# Working notes on a minibinder for an acyl-CoA thioesterase

An arginine stands out at this site: long and positively charged, it sits in a target strand whose backbone is open to pairing with a strand from a binder. The target is a YbgC/FadM family acyl-CoA thioesterase from Alphaproteobacteria, an enzyme family that cleaves the thioester bond of acyl-CoA molecules. Nothing here was measured at the bench: the structures and the outcomes alike are computed.

Target sequence: MPVRIYYEDTDLSGVVYHANYLRFMERGRSEYFRCAGIARLASLDGPEPTAWTLRKVALEYFRPARLDDLVTVRTRCIALTGARMVAEQAIHARGELLVQGQVEACIMTRKSVQRFPARNCGYPKS

Starting design, 68 residues: MRFLSSEEAIYIILMALRRADRYLNKYRNRYGRRRITVEPEDDGRVKVEVKLKDGRVIKIYFPYDELQ

Co-folded model of the target and the binder:
Amino acid sequence: MPVRIYYEDTDLSGVVYHANYLRFMERGRSEYFRCAGIARLASLDGPEPTAWTLRKVALEYFRPARLDDLVTVRTRCIALTGARMVAEQAIHARGELLVQGQVEACIMTRKSVQRFPARNCGYPKS
Amino acid sequence: MRFLSSEEAIYIILMALRRADRYLNKYRNRYGRRRITVEPEDDGRVKVEVKLKDGRVIKIYFPYDELQ
């Protein structure tokens, strides 16, 4: 999933705030599920917003993304159990690994934990 | 088991880095691969672990009550 870096994503030095990579990774997970058909079920639940909730986040920062970079967010599901997903995520630009992480997450509405399909969280079957 | 919203996790990471920078003023590295781990614990705290380039590990704890 591509993401263009805008001024609003950067600090005064023109590099992306290291916490903002979580925003890009969250979009990557949402796109992952949408392509797998899971997010369609969540988006059909009316006006209530869905939100990612996080059990654990582990991020490694190697090099910064900068203003006007086109970064690629890659998402791989490495475990799917019950209502939780463990994802391996990486952000690349200019042929380089910038940020890598593992995220344990689930999608929730205000009322309940959204259940993943019992099988094959995988990546999109593309 | 406790969960964080994405916005809570972002806020915690920002807070942890500000606190880590205070601890690191004497030991700051110009270039640094940093690993940051955020994990809620069963005792009502959120543990943040910052691994520095030189291998040192800083642990910071936030009570859930202070996240609001």
């Amino acid at each position: 999933m591509p993401v263009r870096i805008y001024y609003e994503d950067t600090d005064l030095s023109g590099v992306v705030y290291h916490a903002n990579y979580l925003r890009f990774m969250e979009r990557g997970r949402s796109e992952y599920f949408r392509c797998a058909g899971i997010a369609r079920l969540a988006s059909l639940d009316g006006p209530e917003p869905t939100a990612w909730t996080l059990r654990k986040v582990a991020l490694e920062y190697f090099r910064p993304a900068r203003l006007d970079d086109l970064v690629t967010v890659r998402t791989r599901c490495i475990a799917l159990t019950g209502a939780r997903m463990v994802a391996e995520q990486a952000i690349h630009a200019r042929g380089e690994l910038l940020v890598q992480g593992q995220v344990e997450a689930c999608i929730m509405t205000r009322k309940s934990v959204q259940r993943f399909p019992a099988r094959n969280c995988g990546y999109p079957k593309s | 088991m406790r969960f964080l919203s994405s916005e809570e996790a972002i806020y915690i990471i920002l807070m942890a880095l500000r606190r880590a920078d205070r601890y690191l003023n004497k030991y700051r590295n110009r270039y640094g691969r940093r690993r940051i781990t955020v994990e809620p614990e069963d005792d009502g705290r959120v543990k943040v672990e910052v691994k520095l380039k030189d291998g040192r590990v800083i642990k910071i704890y936030f009570p859930y009550d202070e996240l609001q």

The arginine is the target's R55. Its strand runs from A51 to Y61, and beside it lies a helical surface carrying H18, A19, L22, R23, E26 and R29. The starting binder met the strand with its own strand, residues 34 to 40. Its R34, I36 and V38 made backbone hydrogen bonds with the target's Y61, L59 and V57. The binder's first helix placed I10, I13, L14 and L17 against the target's helical surface, while M1 and F3, in the loop before that helix, reached R55.

## The opening loop, near R55

The first step was the swap F3Q. Predicted affinity was lower, so the starting design remained the working design. The binder's F3 had rested against the target's L54, R55 and C106. With glutamine there, the model gave no dependable placement, so the new contacts can't be read. A likely reason is that a polar side chain replaced a large aromatic one beside the nonpolar L54 and C106.

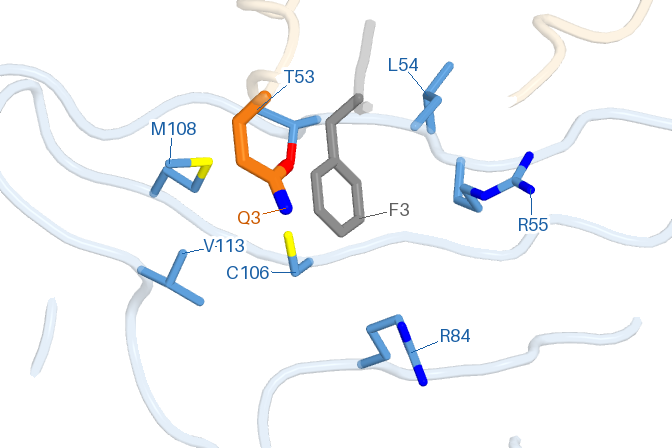
Close-up of F3Q laid onto the earlier design's pose, with the old side chain gray, the new one orange, and the target's T53, L54, R55, R84, C106, M108 and V113 blue. Each close-up shows one of several predicted models, with close polar atoms joined by dashes; the discussion ignores those that don't recur across predictions.

The next swap was M1I, at the very start of the same loop. The modelled interaction was about as strong as before, and the working design stayed as it was. Methionine and isoleucine both lay against the target's R55. Two contacts elsewhere disappeared, L14 with A19 and T37 with K56, without a clear cost. Exchanging one nonpolar side chain for another probably changed little here.

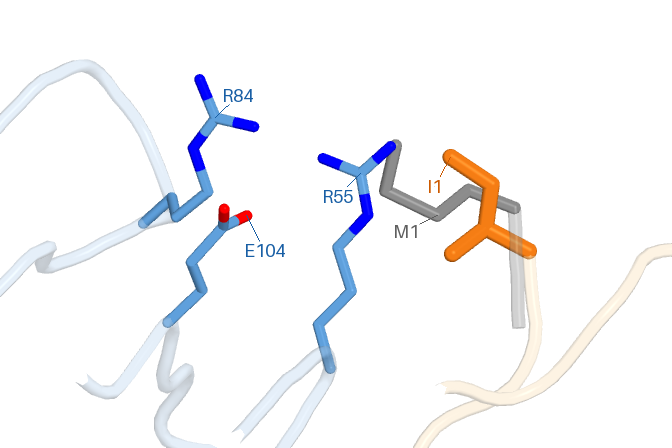
Close-up of M1I, with the target's R55, R84 and E104 drawn.

## The first helix and the loop before the strand

Three swaps came together in this step: S5D + I10Q + R33F. The modelled interface improved, and the triple variant became the working design. D5, just before the helix, lightly touched the target's A51 and W52, where S5 had made no steady contact. On the helix, I10 had sat against A19, L22 and R23; Q10 instead met L22 and E26 and hydrogen-bonded to R29. In the loop before the binder's strand, R33 gave up a salt bridge with E60 and contact with F62, and F33 lay against H18. The binder also shifted, losing the backbone hydrogen bond between L4 and L54. Glutamine's polarity plausibly suits the charged E26 and R29, but the gain belongs to the trio and can't be divided among its members.

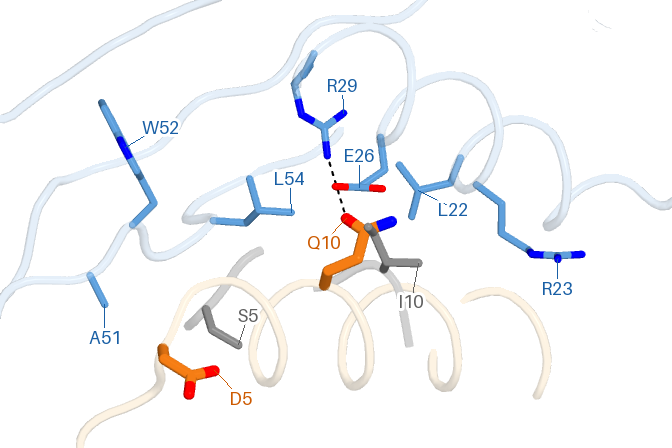
Close-up of I10Q and S5D, with the old binder laid onto the new pose and the target's L22, R23, E26, R29, A51, W52 and L54 drawn.

Next, D5N was tried alone. Predicted affinity was essentially unchanged, and D5 stayed in the working design. Either side chain made only slight contact with the target's A51 and W52, although the pose moved. With so little contact at stake, removing the negative charge may simply have mattered little.

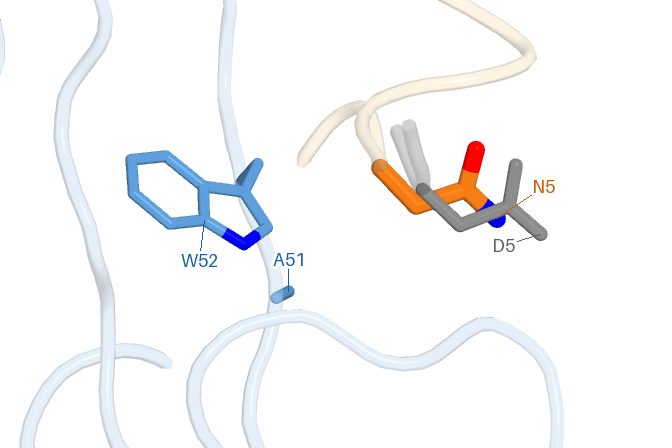
Close-up of D5N, with the target's A51 and W52 drawn.

## The pairing strand

The step P40V changed the far end of the binder's strand. It was predicted to strengthen binding, and V40 was carried forward. P40 had only brushed the target's L54 and R55, whereas V40 formed a backbone hydrogen bond with R55, extending the pairing between the two strands. Proline fits poorly into paired strands and valine fits well, which probably explains the gain. The shifted pose had costs too: Q10 lost its hydrogen bond to R29, and the binder's R18 came close to the target's R23, a pair of like charges.

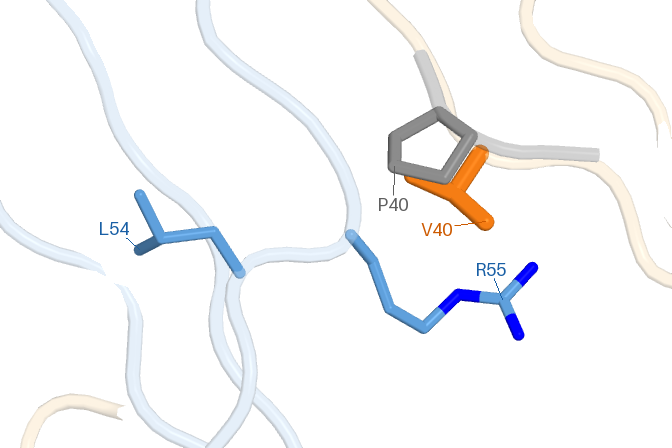
Close-up of P40V, with the target's L54 and R55 drawn.

The following swap, R35Y, lay within the same strand. The modelled interaction got weaker, so R35 was kept. Arginine and tyrosine both rested against the target's E60, but only arginine brings a positive charge to that acidic residue, and this may account for the loss. The pose also changed, and the hydrogen bond between the binder's D21 and the target's Y17 was lost.

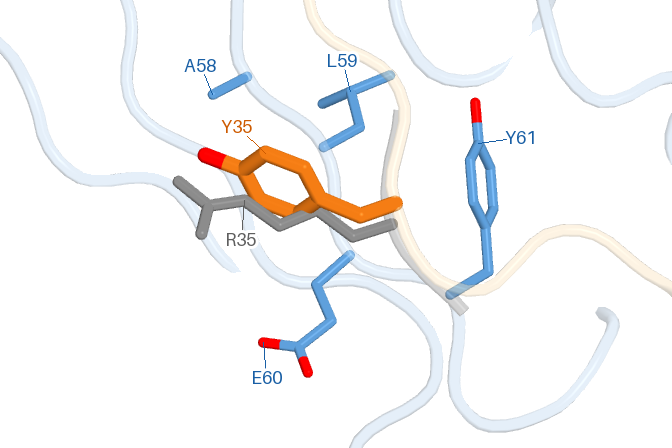
Close-up of R35Y, with the target's A58, L59, E60 and Y61 drawn.

## Loop, helix and strand contacts

Another combined step made the swaps D5N + L17I + Y64F. The modelled interface held level, and none of the three was adopted. In the working design D5 now formed a salt bridge with the target's R29 while lying close to the like-charged E26; N5 only grazed W52. On the helix, L17 and I17 both sat against A19. In a later loop, Y64 had touched R115 and F116, and F64 made no steady contact. Meanwhile F3 reached M108 and L4 gained a backbone hydrogen bond to T53. Gains and losses may have offset each other, but the step can't show what each swap contributed.

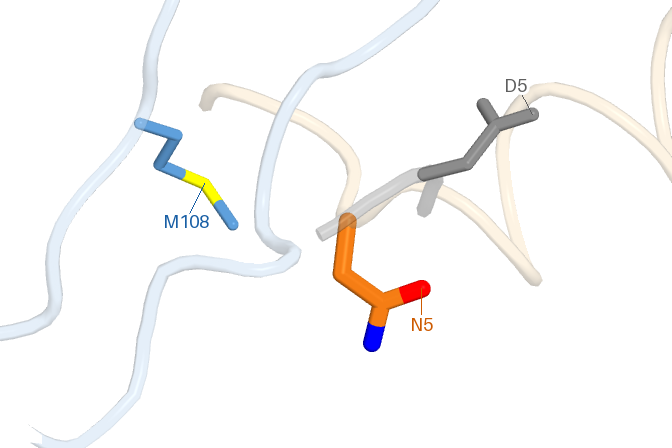
Close-up of D5N, with the old binder laid onto the new pose and the target's M108 drawn.

The swap R34L returned to the start of the binder's strand. It was predicted to weaken binding, and R34 stayed. The backbone of R34 had been hydrogen-bonded with that of the target's Y61; L34 lacked this bond and made only light contact with L59, E60 and Y61. New contacts from I13 to L22 and from F33 to Y61 did not make up the difference. The lost strand pairing is the likeliest reason.

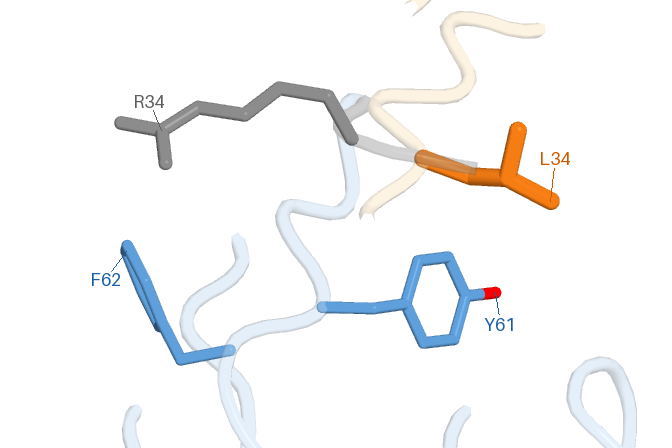
Close-up of R34L, with the target's Y61 and F62 drawn.

F3Y went back to the opening loop. Predicted affinity barely moved, and F3 was retained. Before the swap, F3 had leaned on the binder's own F33 and made no listed target contact; Y3, in a shifted pose, lay against the target's V113. Tyrosine keeps the aromatic ring, which may be why this change was tolerated.

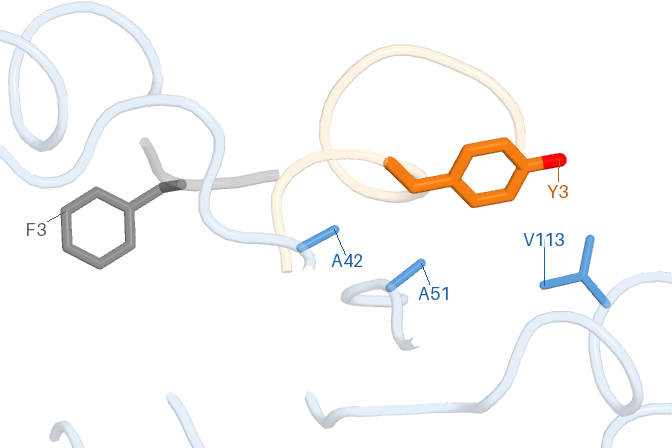
Close-up of F3Y, with the old binder laid onto the new pose and the target's A42, A51 and V113 drawn.

## The far end of the helix, near H18

The swap D21V sat toward the end of the binder's first helix. Predicted affinity was higher, and V21 joined the working design. D21 had hydrogen-bonded to the target's Y17 and rested against it; V21 lay against H18 instead. A nonpolar side chain may simply suit close packing here better than a charged one. V40 also gained side-chain contact with R55, while S6 lost a backbone hydrogen bond with W52 and A9 lost its contact with T53.

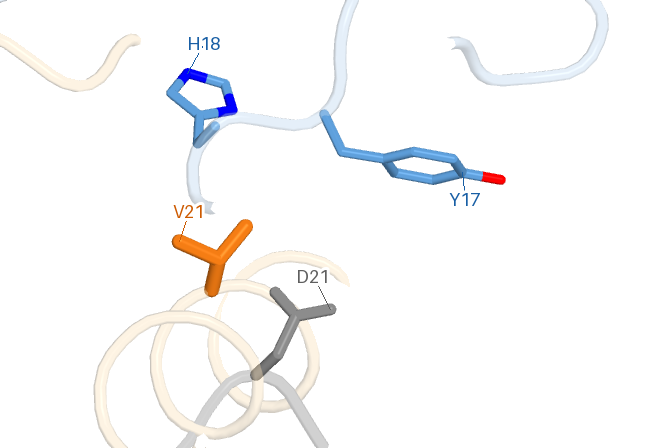
Close-up of D21V, with the target's Y17 and H18 drawn.

## Across the strand and the helix

The next step joined F3Q + I36V + Y61E, all in the binder. The modelled interface deteriorated sharply, and the working design was left alone. F3 had touched the target's M108 and T109; Q3 kept only M108. V36 preserved both the backbone hydrogen bond with L59 and the contact with the target's Y61. The binder's own residue 61 had no steady target contact as tyrosine or as glutamate. Losing the aromatic ring at position 3 may have contributed, but the contacts don't explain so large a drop, and the three effects can't be separated.

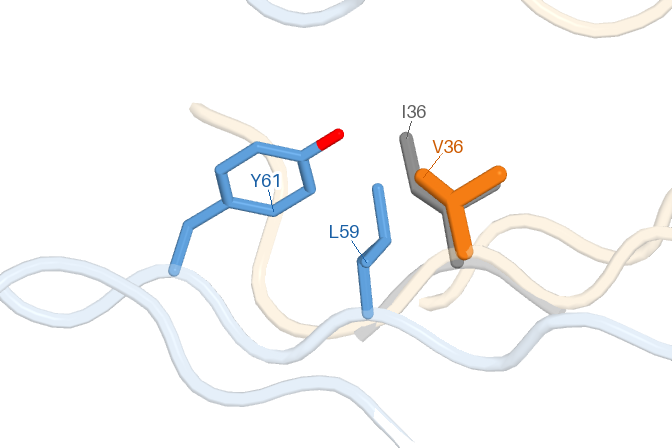
Close-up of I36V, with the target's L59 and Y61 drawn.

D5N + R34K + T37I followed. The modelled interaction came out about equal, so the working design did not change. N5 touched T53 as lightly as D5 had. K34 kept the backbone hydrogen bond with Y61, and I37 kept T37's contacts with K56 and A58. The salt bridge between the binder's R35 and the target's E60 disappeared, while R18 gained contact with A19. Because the main contacts at all three positions survived, a level result is reasonable.

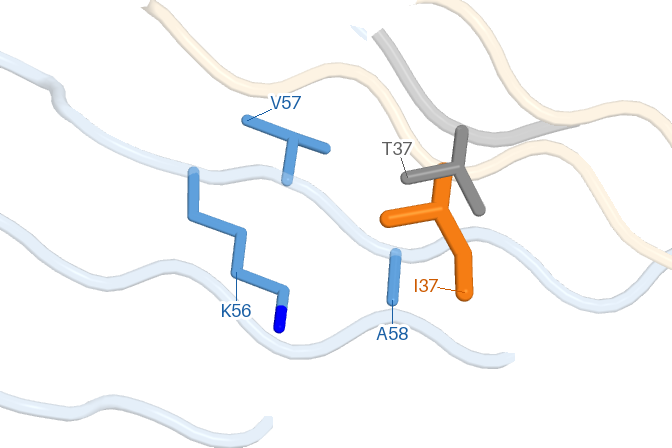
Close-up of T37I, with the target's K56, V57 and A58 drawn.

Then came S6N, at the beginning of the helix. It was predicted to weaken binding, and S6 was kept. Serine had only skimmed the target's A51, W52 and T53, while asparagine settled against W52. That extra contact did not help, perhaps because the bulkier polar side chain fits less comfortably there. L14 also lost its contact with L22.

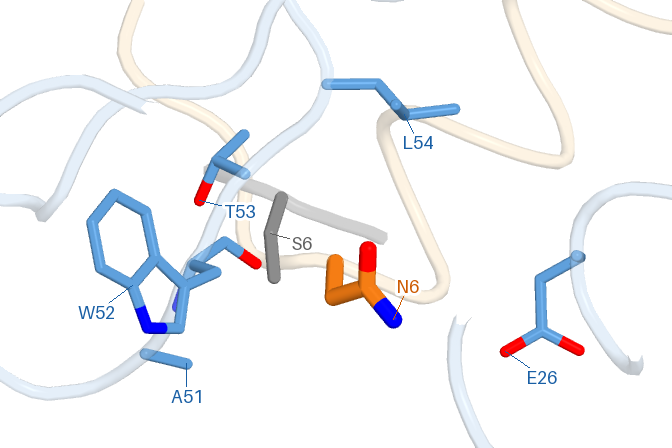
Close-up of S6N, with the target's E26, A51, W52, T53 and L54 drawn.

A further combination was I13L + E39Q + D42E. Predicted affinity stayed about where it was, and the working design stood. L13 still met L54 but no longer V57. Q39 remained against K56 despite losing its negative charge. E42 lost the salt bridge that D42 had made with R55, while Q10 gained hydrogen bonds to R29 and to the backbone of L22. These changes may have balanced out, though the step doesn't isolate them.

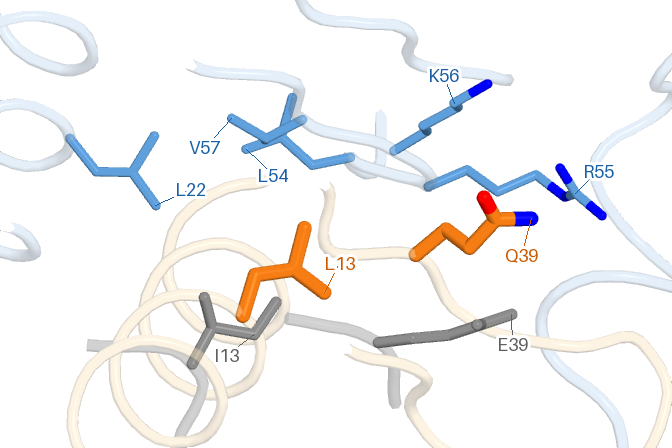
Close-up of I13L and E39Q, with the target's L22, L54, R55, K56 and V57 drawn.

R22A altered a helix residue that had no steady target contact. The modelled interface nevertheless deteriorated, and R22 stayed. A22 made no steady contact either. Elsewhere, Q10 lost E26, while R18 gained A19 and F33 gained Y61. These contacts don't explain the loss.

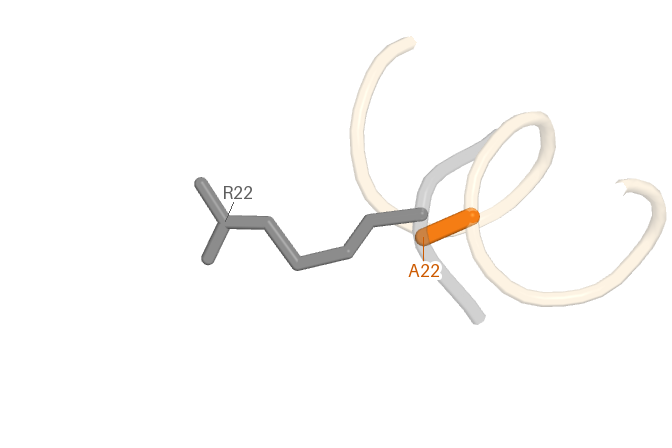
Close-up of R22A, where no target residue is close enough to be drawn.

The swap F33I returned to the loop before the strand. The modelled interaction was practically unchanged, and F33 remained. Phenylalanine had rested against the target's H18; isoleucine did the same and also reached Y61. Both side chains are large and nonpolar, which probably explains the similar result.

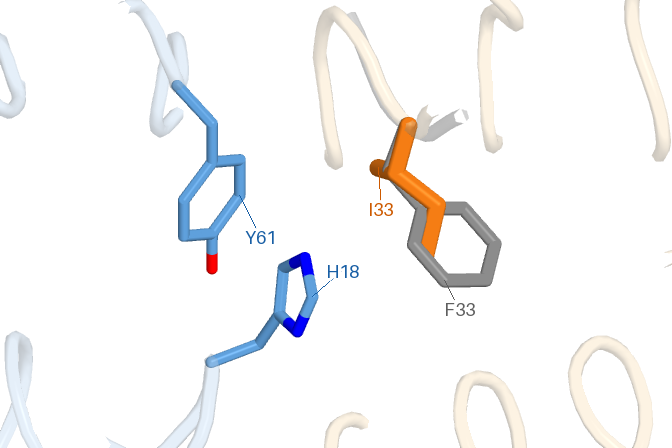
Close-up of F33I, with the target's H18 and Y61 drawn.

The best design overall was therefore the one reached at D21V. It differs from the start by S5D, I10Q, D21V, R33F and P40V, and its predicted affinity is far higher than the starting design's.

Final design: MRFLDSEEAQYIILMALRRAVRYLNKYRNRYGFRRITVEVEDDGRVKVEVKLKDGRVIKIYFPYDELQ

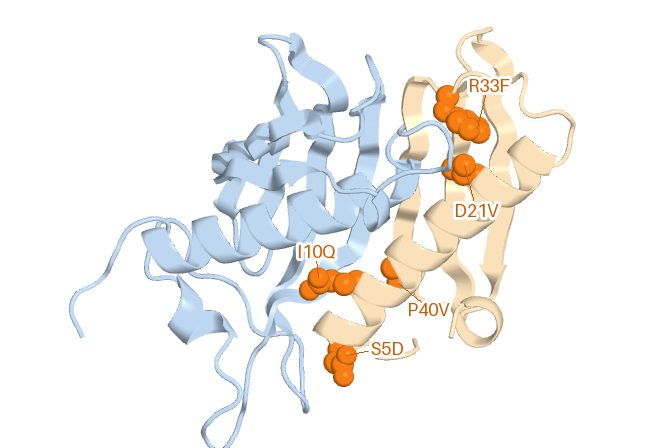
The whole final complex, with the target pale blue, the binder pale orange, and the side chains that differ from the start shown as orange spheres.

## What this target wants from a binder

The predictions favor a binder strand paired along the target's strand, with backbone hydrogen bonds from positions 34, 36, 38 and 40 to Y61, L59, V57 and R55. Position 40 should suit a strand, as valine does and proline does not. At 34, leucine was unfavorable, while lysine kept the pairing within a combination that held level. Position 35 favors arginine over tyrosine opposite E60, though the salt bridge itself may not be essential.

The helix should offer nonpolar side chains at 13, 14 and 17 to A19, L22 and L54, and valine rather than aspartate at 21, near H18. Glutamine at 10 is a reasonable partner for E26 and R29, but its support comes only from a combined step. Position 33 accepts phenylalanine or isoleucine against H18. At position 3 an aromatic side chain is the safer choice: tyrosine was tolerated, and glutamine was unfavorable alone and present in the worst combination.

The predictions advise against asparagine at 6 and alanine at 22, the latter for reasons the contacts don't reveal. Aspartate and asparagine look interchangeable at 5. One weakness remains in the final model: the binder's R18 lies close to the target's R23, and no step tested a replacement there.